# A nanobody against PTS fructose transporter subunit IIB

Our target is PTS fructose transporter subunit IIB from Bacillota, or possibly one domain of it: MKLVVVTACLAGVAHSKMVAAALKKEAEARGHECFTEMQGGYNMTDRLSKDVCQAADVVIFAHAIAVANADRFNGKPIIKVPIDKAIRNIPALMDKAEEVYAQQQK

We start from this 118-residue nanobody: QVQLVESGGGLVQAGGSLRLSCAASGFTFDTYRTAWFRRAPGKEREFVAAIIPINGVTFYTDSVKGRFTISRDHAKNTVSLQMNSLRPEDTAVYYCATRELYESEYYWGQGTRVTVSA

The predicted pose of the binder on its target:
């Protein structure tokens, strides 16, 4: 599946990087494509394009603040989780993403 | 006691087929995420294929899509990997691994060797 992960946190730039990297690593270890975007603080990467966002099968928001430009994900299944909970539950969060994907495949 | 036993490995020529099997004891696959991984000589273990409980949805690594098929047999309590159009690059020890969703415990088989000769 194609997965997009957005981390959004004002504090702890390393925390956002760790969560994004851990989710990307877990997704790729399971054979998924995974694109990441980090928002807030000093860690501003370029926003993912609307085309990439609309190509996603499942989206994860691992956040402590509101995700900017969330309209790029309109119509996509979004799993919202507090960023501090995401870091402790990487395999379970990916299990949930796979289940959400499976429910869409009817 | 939960155990996984892989079988079906062997030596085959390129273009050939093998069917791997993973038999479970101590549990049923019906509520488990089950996957095949492989380790080629001198390389790290990599994901091959998975089947999840919801709707029997399957995932494959790109290099095996269209060639390999993962399936589950409820009556036999087995998960299988049908490997067609085998290539020398598919040479590895293949592992069956399973985990109940949201549980922390992950069970591994001991592996079965597949060798694909040119």
């Amino acid at each position: 599946m194609k997965l997009v992960v957005v981390t959004a946190c004002l504090a702890g730039v390393a925390h956002s990087k760790m969560v994004a990297a851990a989710l990307k690593k877990e997704a790729e270890a399971r054979g998924h494509e995974c694109f990441t975007e980090m928002q807030g603080g000093y860690n501003m990467t370029d926003r993912l394009s609307k085309d990439v966002c609309q190509a996603a099968d499942v989206v994860i928001f691992a956040h402590a603040i509101a995700v900017a430009n969330a309209d790029r994900f309109n119509g996509k299944p979004i799993i919202k989780v507090p960023i501090d909970k995401a870091i402790r539950n990487i395999p379970a969060l990916m299990d949930k993403a796979e289940e959400v994907y499976a429910q869409q495949q009817k | 006691q939960v155990q996984l036993v892989e079988s079906g490995g062997g030596l085959v020529q390129a273009g050939g087929s093998l069917r791997l099997s993973c038999a479970a004891s101590g549990f049923t696959f019906d509520t488990y995420r089950t996957a095949w991984f492989r380790r080629a000589p001198g390389k790290e273990r990599e994901f091959v294929a998975a089947i999840i409980p919801i709707n029997g949805v399957t995932f494959y690594t790109d290099s095996v899509k269209g060639r390999f098929t993962i399936s589950r047999d409820h009556a036999k309590n087995t998960v299988s990997l049908q490997m067609n159009s085998l290539r020398p690059e598919d040479t590895a020890v293949y592992y069956c691994a399973t985990r109940e969703l949201y549980e922390s415990e992950y069970y591994w088989g001991q592996g079965t060797r597949v060798t694909v000769s040119a």

The site is mostly helical. One target helix presents Asp95, Glu98 and Glu99, then Tyr101 and Ala102, with Arg30, Gly31 and His32 alongside. Numbering is sequential along each chain and follows no antibody scheme.

Every structure and ranking here reflects a computed view of the interface, and none comes from an experiment. Each variant is made from the best design so far, which we call the reference, and compared with it.

## CDR1 and CDR2 at the acidic helix

We begin in the binder's CDR1 with arginine 33 to tyrosine, which ranks far worse. Arg33 forms a salt bridge with target Glu98 while lying against target Arg30, despite their like charges. With tyrosine, the nanobody cannot be placed with confidence, plausibly because the bridge is gone.

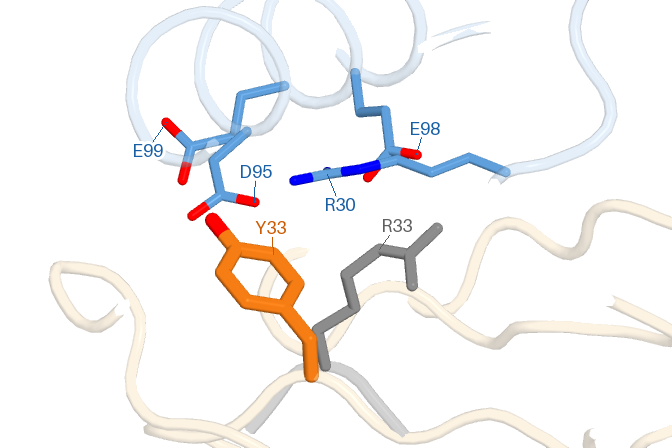
Arginine 33 to tyrosine, laid onto the reference pose, with the old side chain gray, the new one orange, and target Arg30, Asp95, Glu98 and Glu99 blue. Dashes in these pictures mark polar contacts in a single prediction; the text goes by what most predictions agree on, which may be fewer bonds.

Reversing the charge, arginine 33 to aspartate, also ranks far worse. An acid might complement target Arg30, but it would face Glu98 too. No reliable pose emerges, which suggests that pairing with the glutamate matters more.

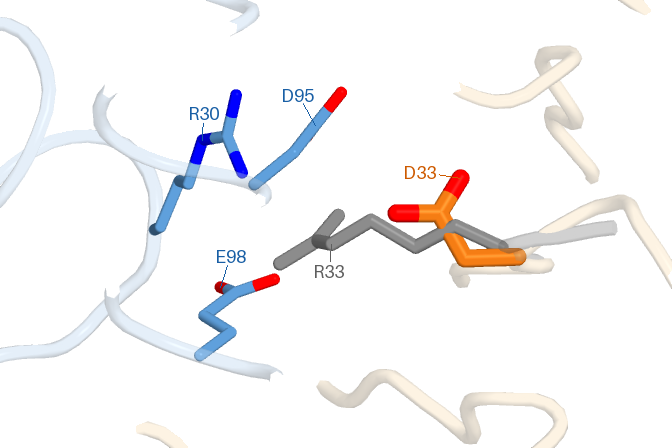
Arginine 33 to aspartate, laid onto the reference pose beside target Arg30, Asp95 and Glu98.

In CDR2, isoleucine 54 to aspartate ranks worse. The isoleucine rests against target Glu99 and Ala102, whereas the variant's placement is uncertain. A likely cost is trading that packing for a negative charge next to a glutamate.

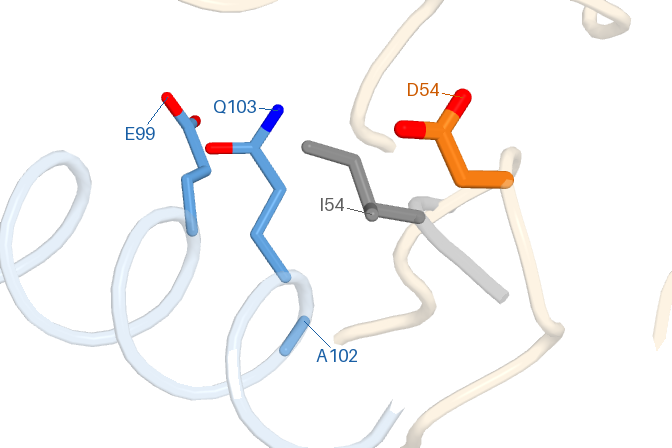
Isoleucine 54 to aspartate, with target Glu99, Ala102 and Gln103.

Now take arginine 33 to phenylalanine together with isoleucine 54 to threonine. The pair ranks far worse and has no dependable pose. We cannot separate the mutations, though losing the bridge to target Glu98 fits the earlier results.

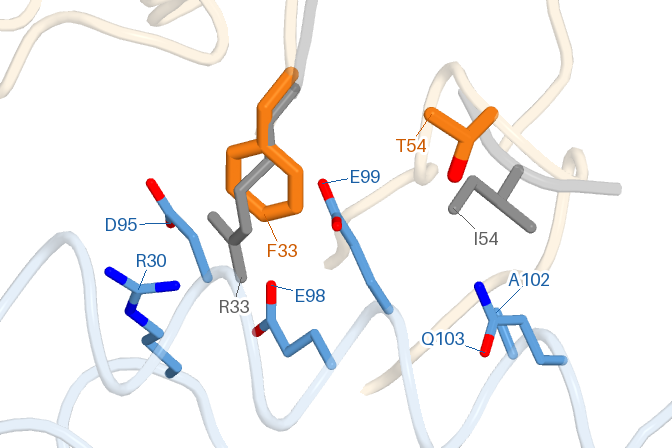
Arginine 33 to phenylalanine and isoleucine 54 to threonine, laid onto the reference pose near target Arg30, Asp95, Glu98, Glu99, Ala102 and Gln103.

## The rim of the interface

In CDR3, glutamate 103 to lysine ranks better and becomes the reference. Neither side chain keeps a consistent contact with the target, so contacts do not explain the gain. Perhaps a more positive loop suits this acidic site at a distance.

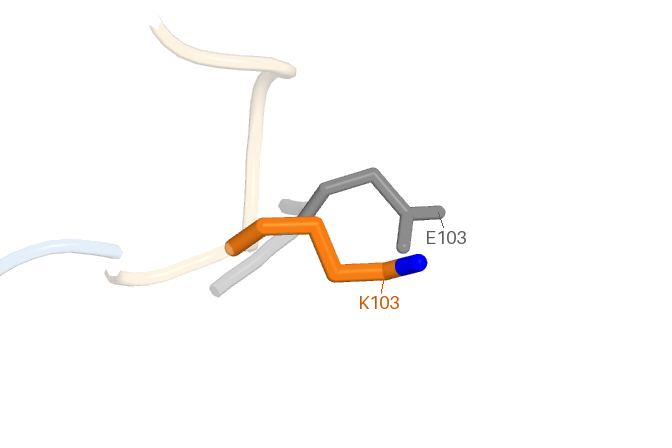
Glutamate 103 to lysine, with no target residue close enough to draw.

On that background, asparagine 55 to leucine ranks worse. This CDR2 asparagine hydrogen-bonds to the backbone of target Ala102, while leucine leans on target Lys106 instead. The small polar amide seems to suit the end of the helix better than a hydrocarbon does.

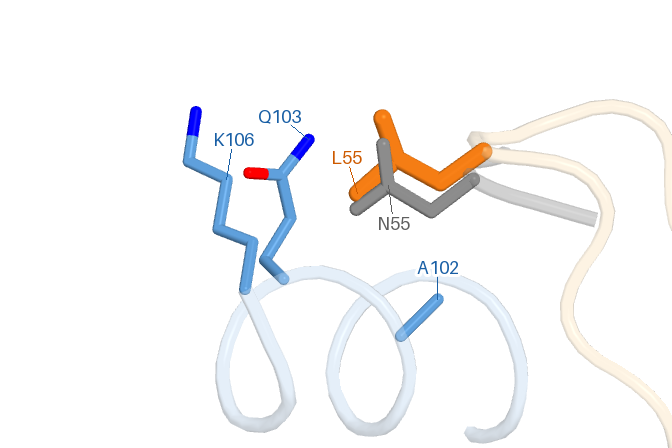
Asparagine 55 to leucine, with target Ala102, Gln103 and Lys106.

## CDR3 and CDR2 along the helical face

Changing the binder's arginine 99 to lysine gives a variant that ranks better, and we carry it forward. Both residues form a salt bridge with target Asp95 and sit near the positive charge of target Arg30. Lysine's smaller charged group may be easier to accommodate there, but the contacts themselves show no difference.

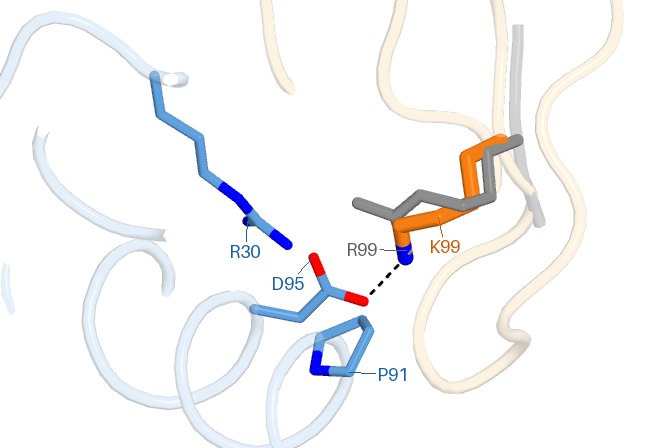
Arginine 99 to lysine, with target Arg30, Pro91 and Asp95.

Further along CDR3, tyrosine 106 to glycine ranks far worse. The tyrosine only grazes target Glu26 and Arg30, yet without it the pose becomes uncertain. Such light contacts hardly explain the drop. The ring may support the loop's shape, which a flexible glycine could loosen.

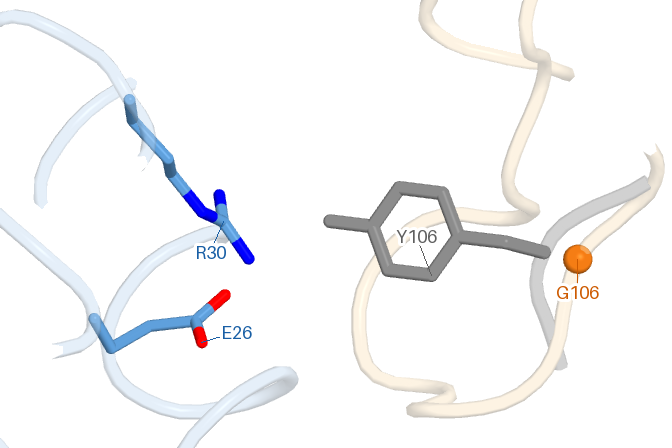
Tyrosine 106 to glycine, laid onto the reference pose beside target Glu26 and Arg30.

Next come isoleucine 54 to arginine and glutamate 100 to arginine. Together they rank better, and both enter the reference. Binder Arg54 keeps the packing against target Glu99 and Ala102 and extends it to Gln103, while binder position 100 only brushes target Asp95 before and after. Added reach and added positive charge by the acidic helix could each help, so neither mutation gets the credit alone.

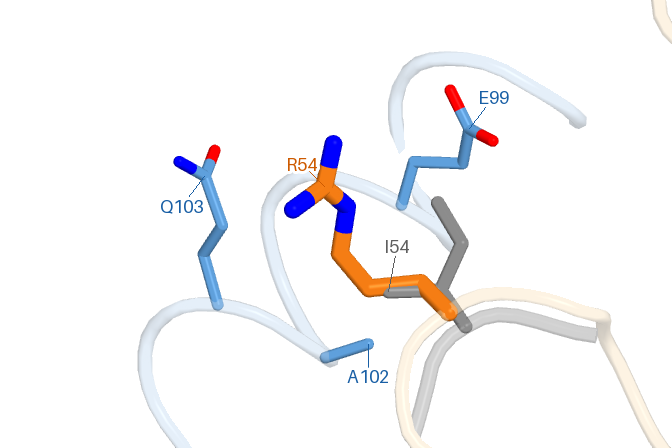
Isoleucine 54 to arginine, with target Glu99, Ala102 and Gln103.

Shortening the binder's leucine 101 to valine leaves the ranking about the same, and the reference keeps leucine. Leucine lies against target Asp95, which valine scarcely reaches. That particular packing appears to contribute little.

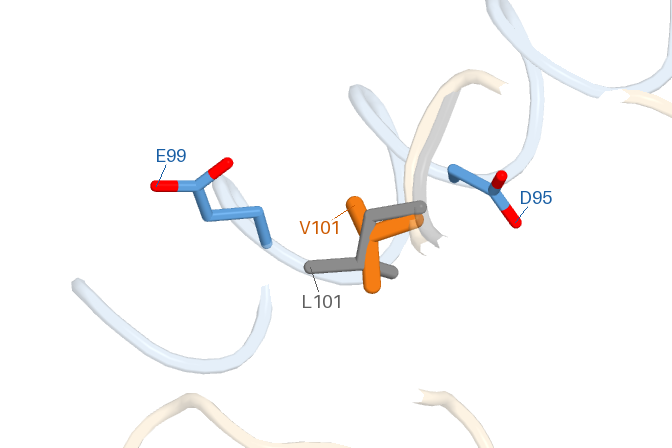
Leucine 101 to valine, with target Asp95 and Glu99.

## Around the end of the helix

In CDR2, valine 57 to leucine ranks far worse. Valine sits against target Tyr101 and Ala102, and leucine keeps both contacts while adding Gln105. No lost contact accounts for this result. One possibility is that the compact, beta-branched valine fits the space or the local backbone better.

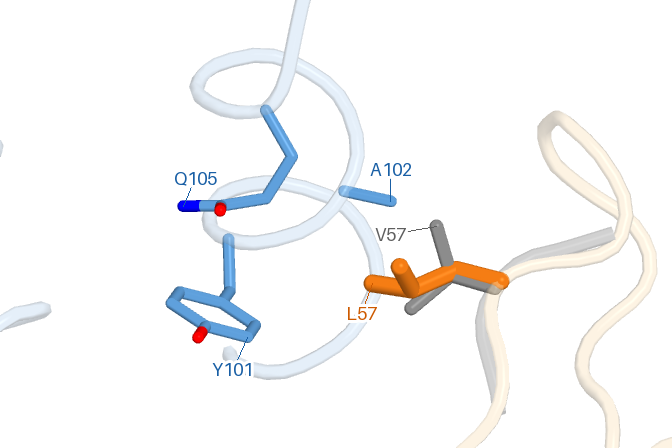
Valine 57 to leucine, with target Tyr101, Ala102 and Gln105.

Combine arginine 33 to tyrosine with valine 57 to methionine, and the variant ranks far worse. The reference has its bridge to target Glu98 and its packing on Tyr101 and Ala102, but the variant finds no convincing placement. Tyrosine was damaging alone on the starting design, so we learn little about methionine.

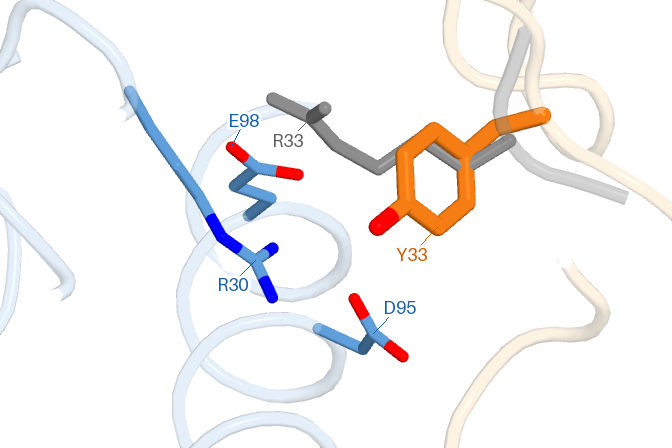
Arginine 33 to tyrosine, laid onto the reference pose near target Arg30, Asp95 and Glu98.

Arginine 54 to glutamine with valine 57 to aspartate likewise ranks far worse. Between them, the old side chains cover target Glu99, Tyr101, Ala102 and Gln103, and the new ones leave the pose unresolved. Losing a positive charge near the acids could hurt, as could pressing a carboxylate onto a largely nonpolar patch.

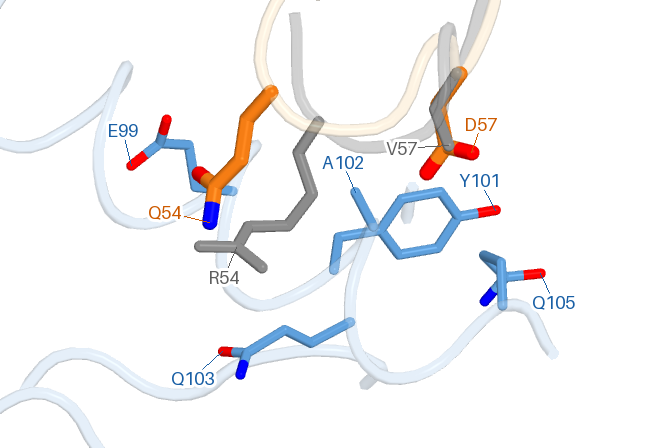
Arginine 54 to glutamine and valine 57 to aspartate, laid onto the reference pose with target Glu99, Tyr101, Ala102, Gln103 and Gln105.

What about asparagine 55 to glutamate? It ranks worse. In the current reference, the asparagine only skims target Ala102 and Lys106. Glutamate packs against both and forms a salt bridge with Lys106, but binder Arg54 loses its packing on target Ala102 and Gln103. The new bridge may cost the neighboring residue more than it brings.

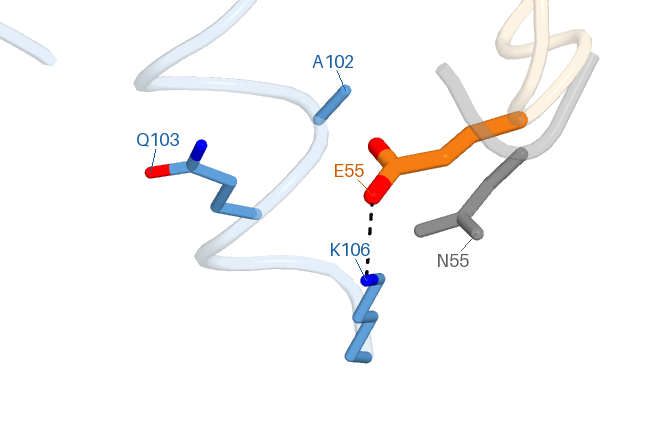
Asparagine 55 to glutamate, with target Ala102, Gln103 and Lys106.

## The aromatic contacts of CDR2 and CDR3

With valine 57 to lysine and phenylalanine 59 to histidine, the design ranks far worse. Binder Phe59 spans target His32, Glu98 and Tyr101, next to the valine's contacts with Tyr101 and Ala102. The variant has no trustworthy pose, possibly because this hydrophobic pair has turned polar, though either mutation could be responsible.

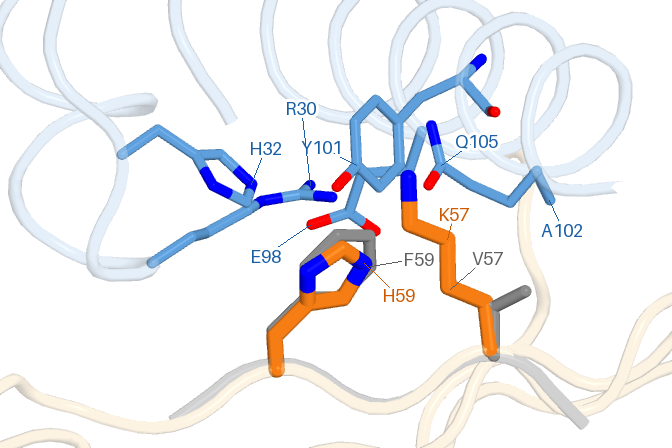
Valine 57 to lysine and phenylalanine 59 to histidine, laid onto the reference pose with target Arg30, His32, Glu98, Tyr101, Ala102 and Gln105.

In CDR3, arginine 100 to tyrosine plus tyrosine 102 to leucine ranks far worse. Binder Arg100 hardly meets the target. Binder Tyr102, however, nestles against target Ala92, Asp95 and Lys96, with a backbone hydrogen bond to Asp95 and another hydrogen bond to Glu99. The variant's position is uncertain. Losing that ring and hydroxyl is a reasonable explanation, but a positive charge disappears too.

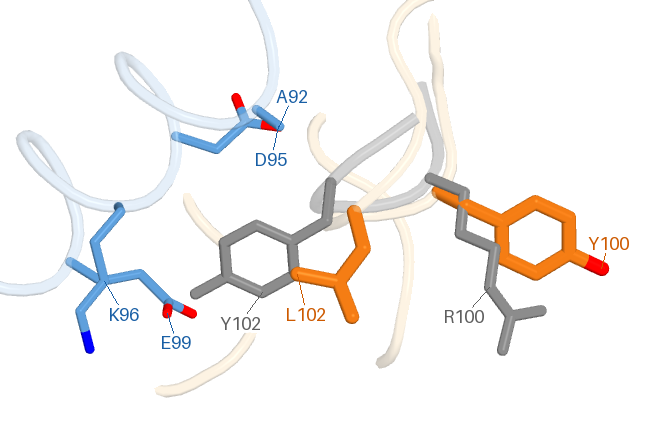
Arginine 100 to tyrosine and tyrosine 102 to leucine, laid onto the reference pose with target Ala92, Asp95, Lys96 and Glu99.

## The whole interface

The best design carries isoleucine 54 to arginine, arginine 99 to lysine, glutamate 100 to arginine and glutamate 103 to lysine. It ranks far better than the start, and its interface is confidently predicted.

Here is its sequence: QVQLVESGGGLVQAGGSLRLSCAASGFTFDTYRTAWFRRAPGKEREFVAAIIPRNGVTFYTDSVKGRFTISRDHAKNTVSLQMNSLRPEDTAVYYCATKRLYKSEYYWGQGTRVTVSA

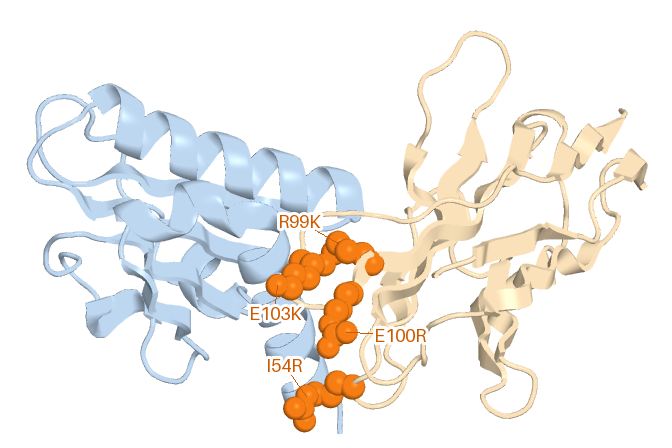
The final complex, with the target pale blue, the binder pale orange and the side chains that differ from the start as orange spheres.

So what does this target want? The predictions favor positive side chains facing its acidic helix, with binder Arg33 paired to target Glu98 and binder Lys99 to target Asp95. They also favor lysine at binder position 103 and, as a pair, arginines at 54 and 100.

For packing, the favored binder puts a compact Val57 and an aromatic Phe59 against target Tyr101, and a hydrogen-bonding Tyr102 by target Glu99, although those two binder rings are only changed in combinations. Binder Phe47 and Ile52 also make contact but remain untested, and binder position 101 tolerates leucine or valine.

On the binder, the predictions argue against aromatic or acidic replacements for Arg33, acids at 54 or 55, leucine at 55 or 57, and glycine in place of Tyr106. They favor complementing the helix's charge while preserving the packing around it.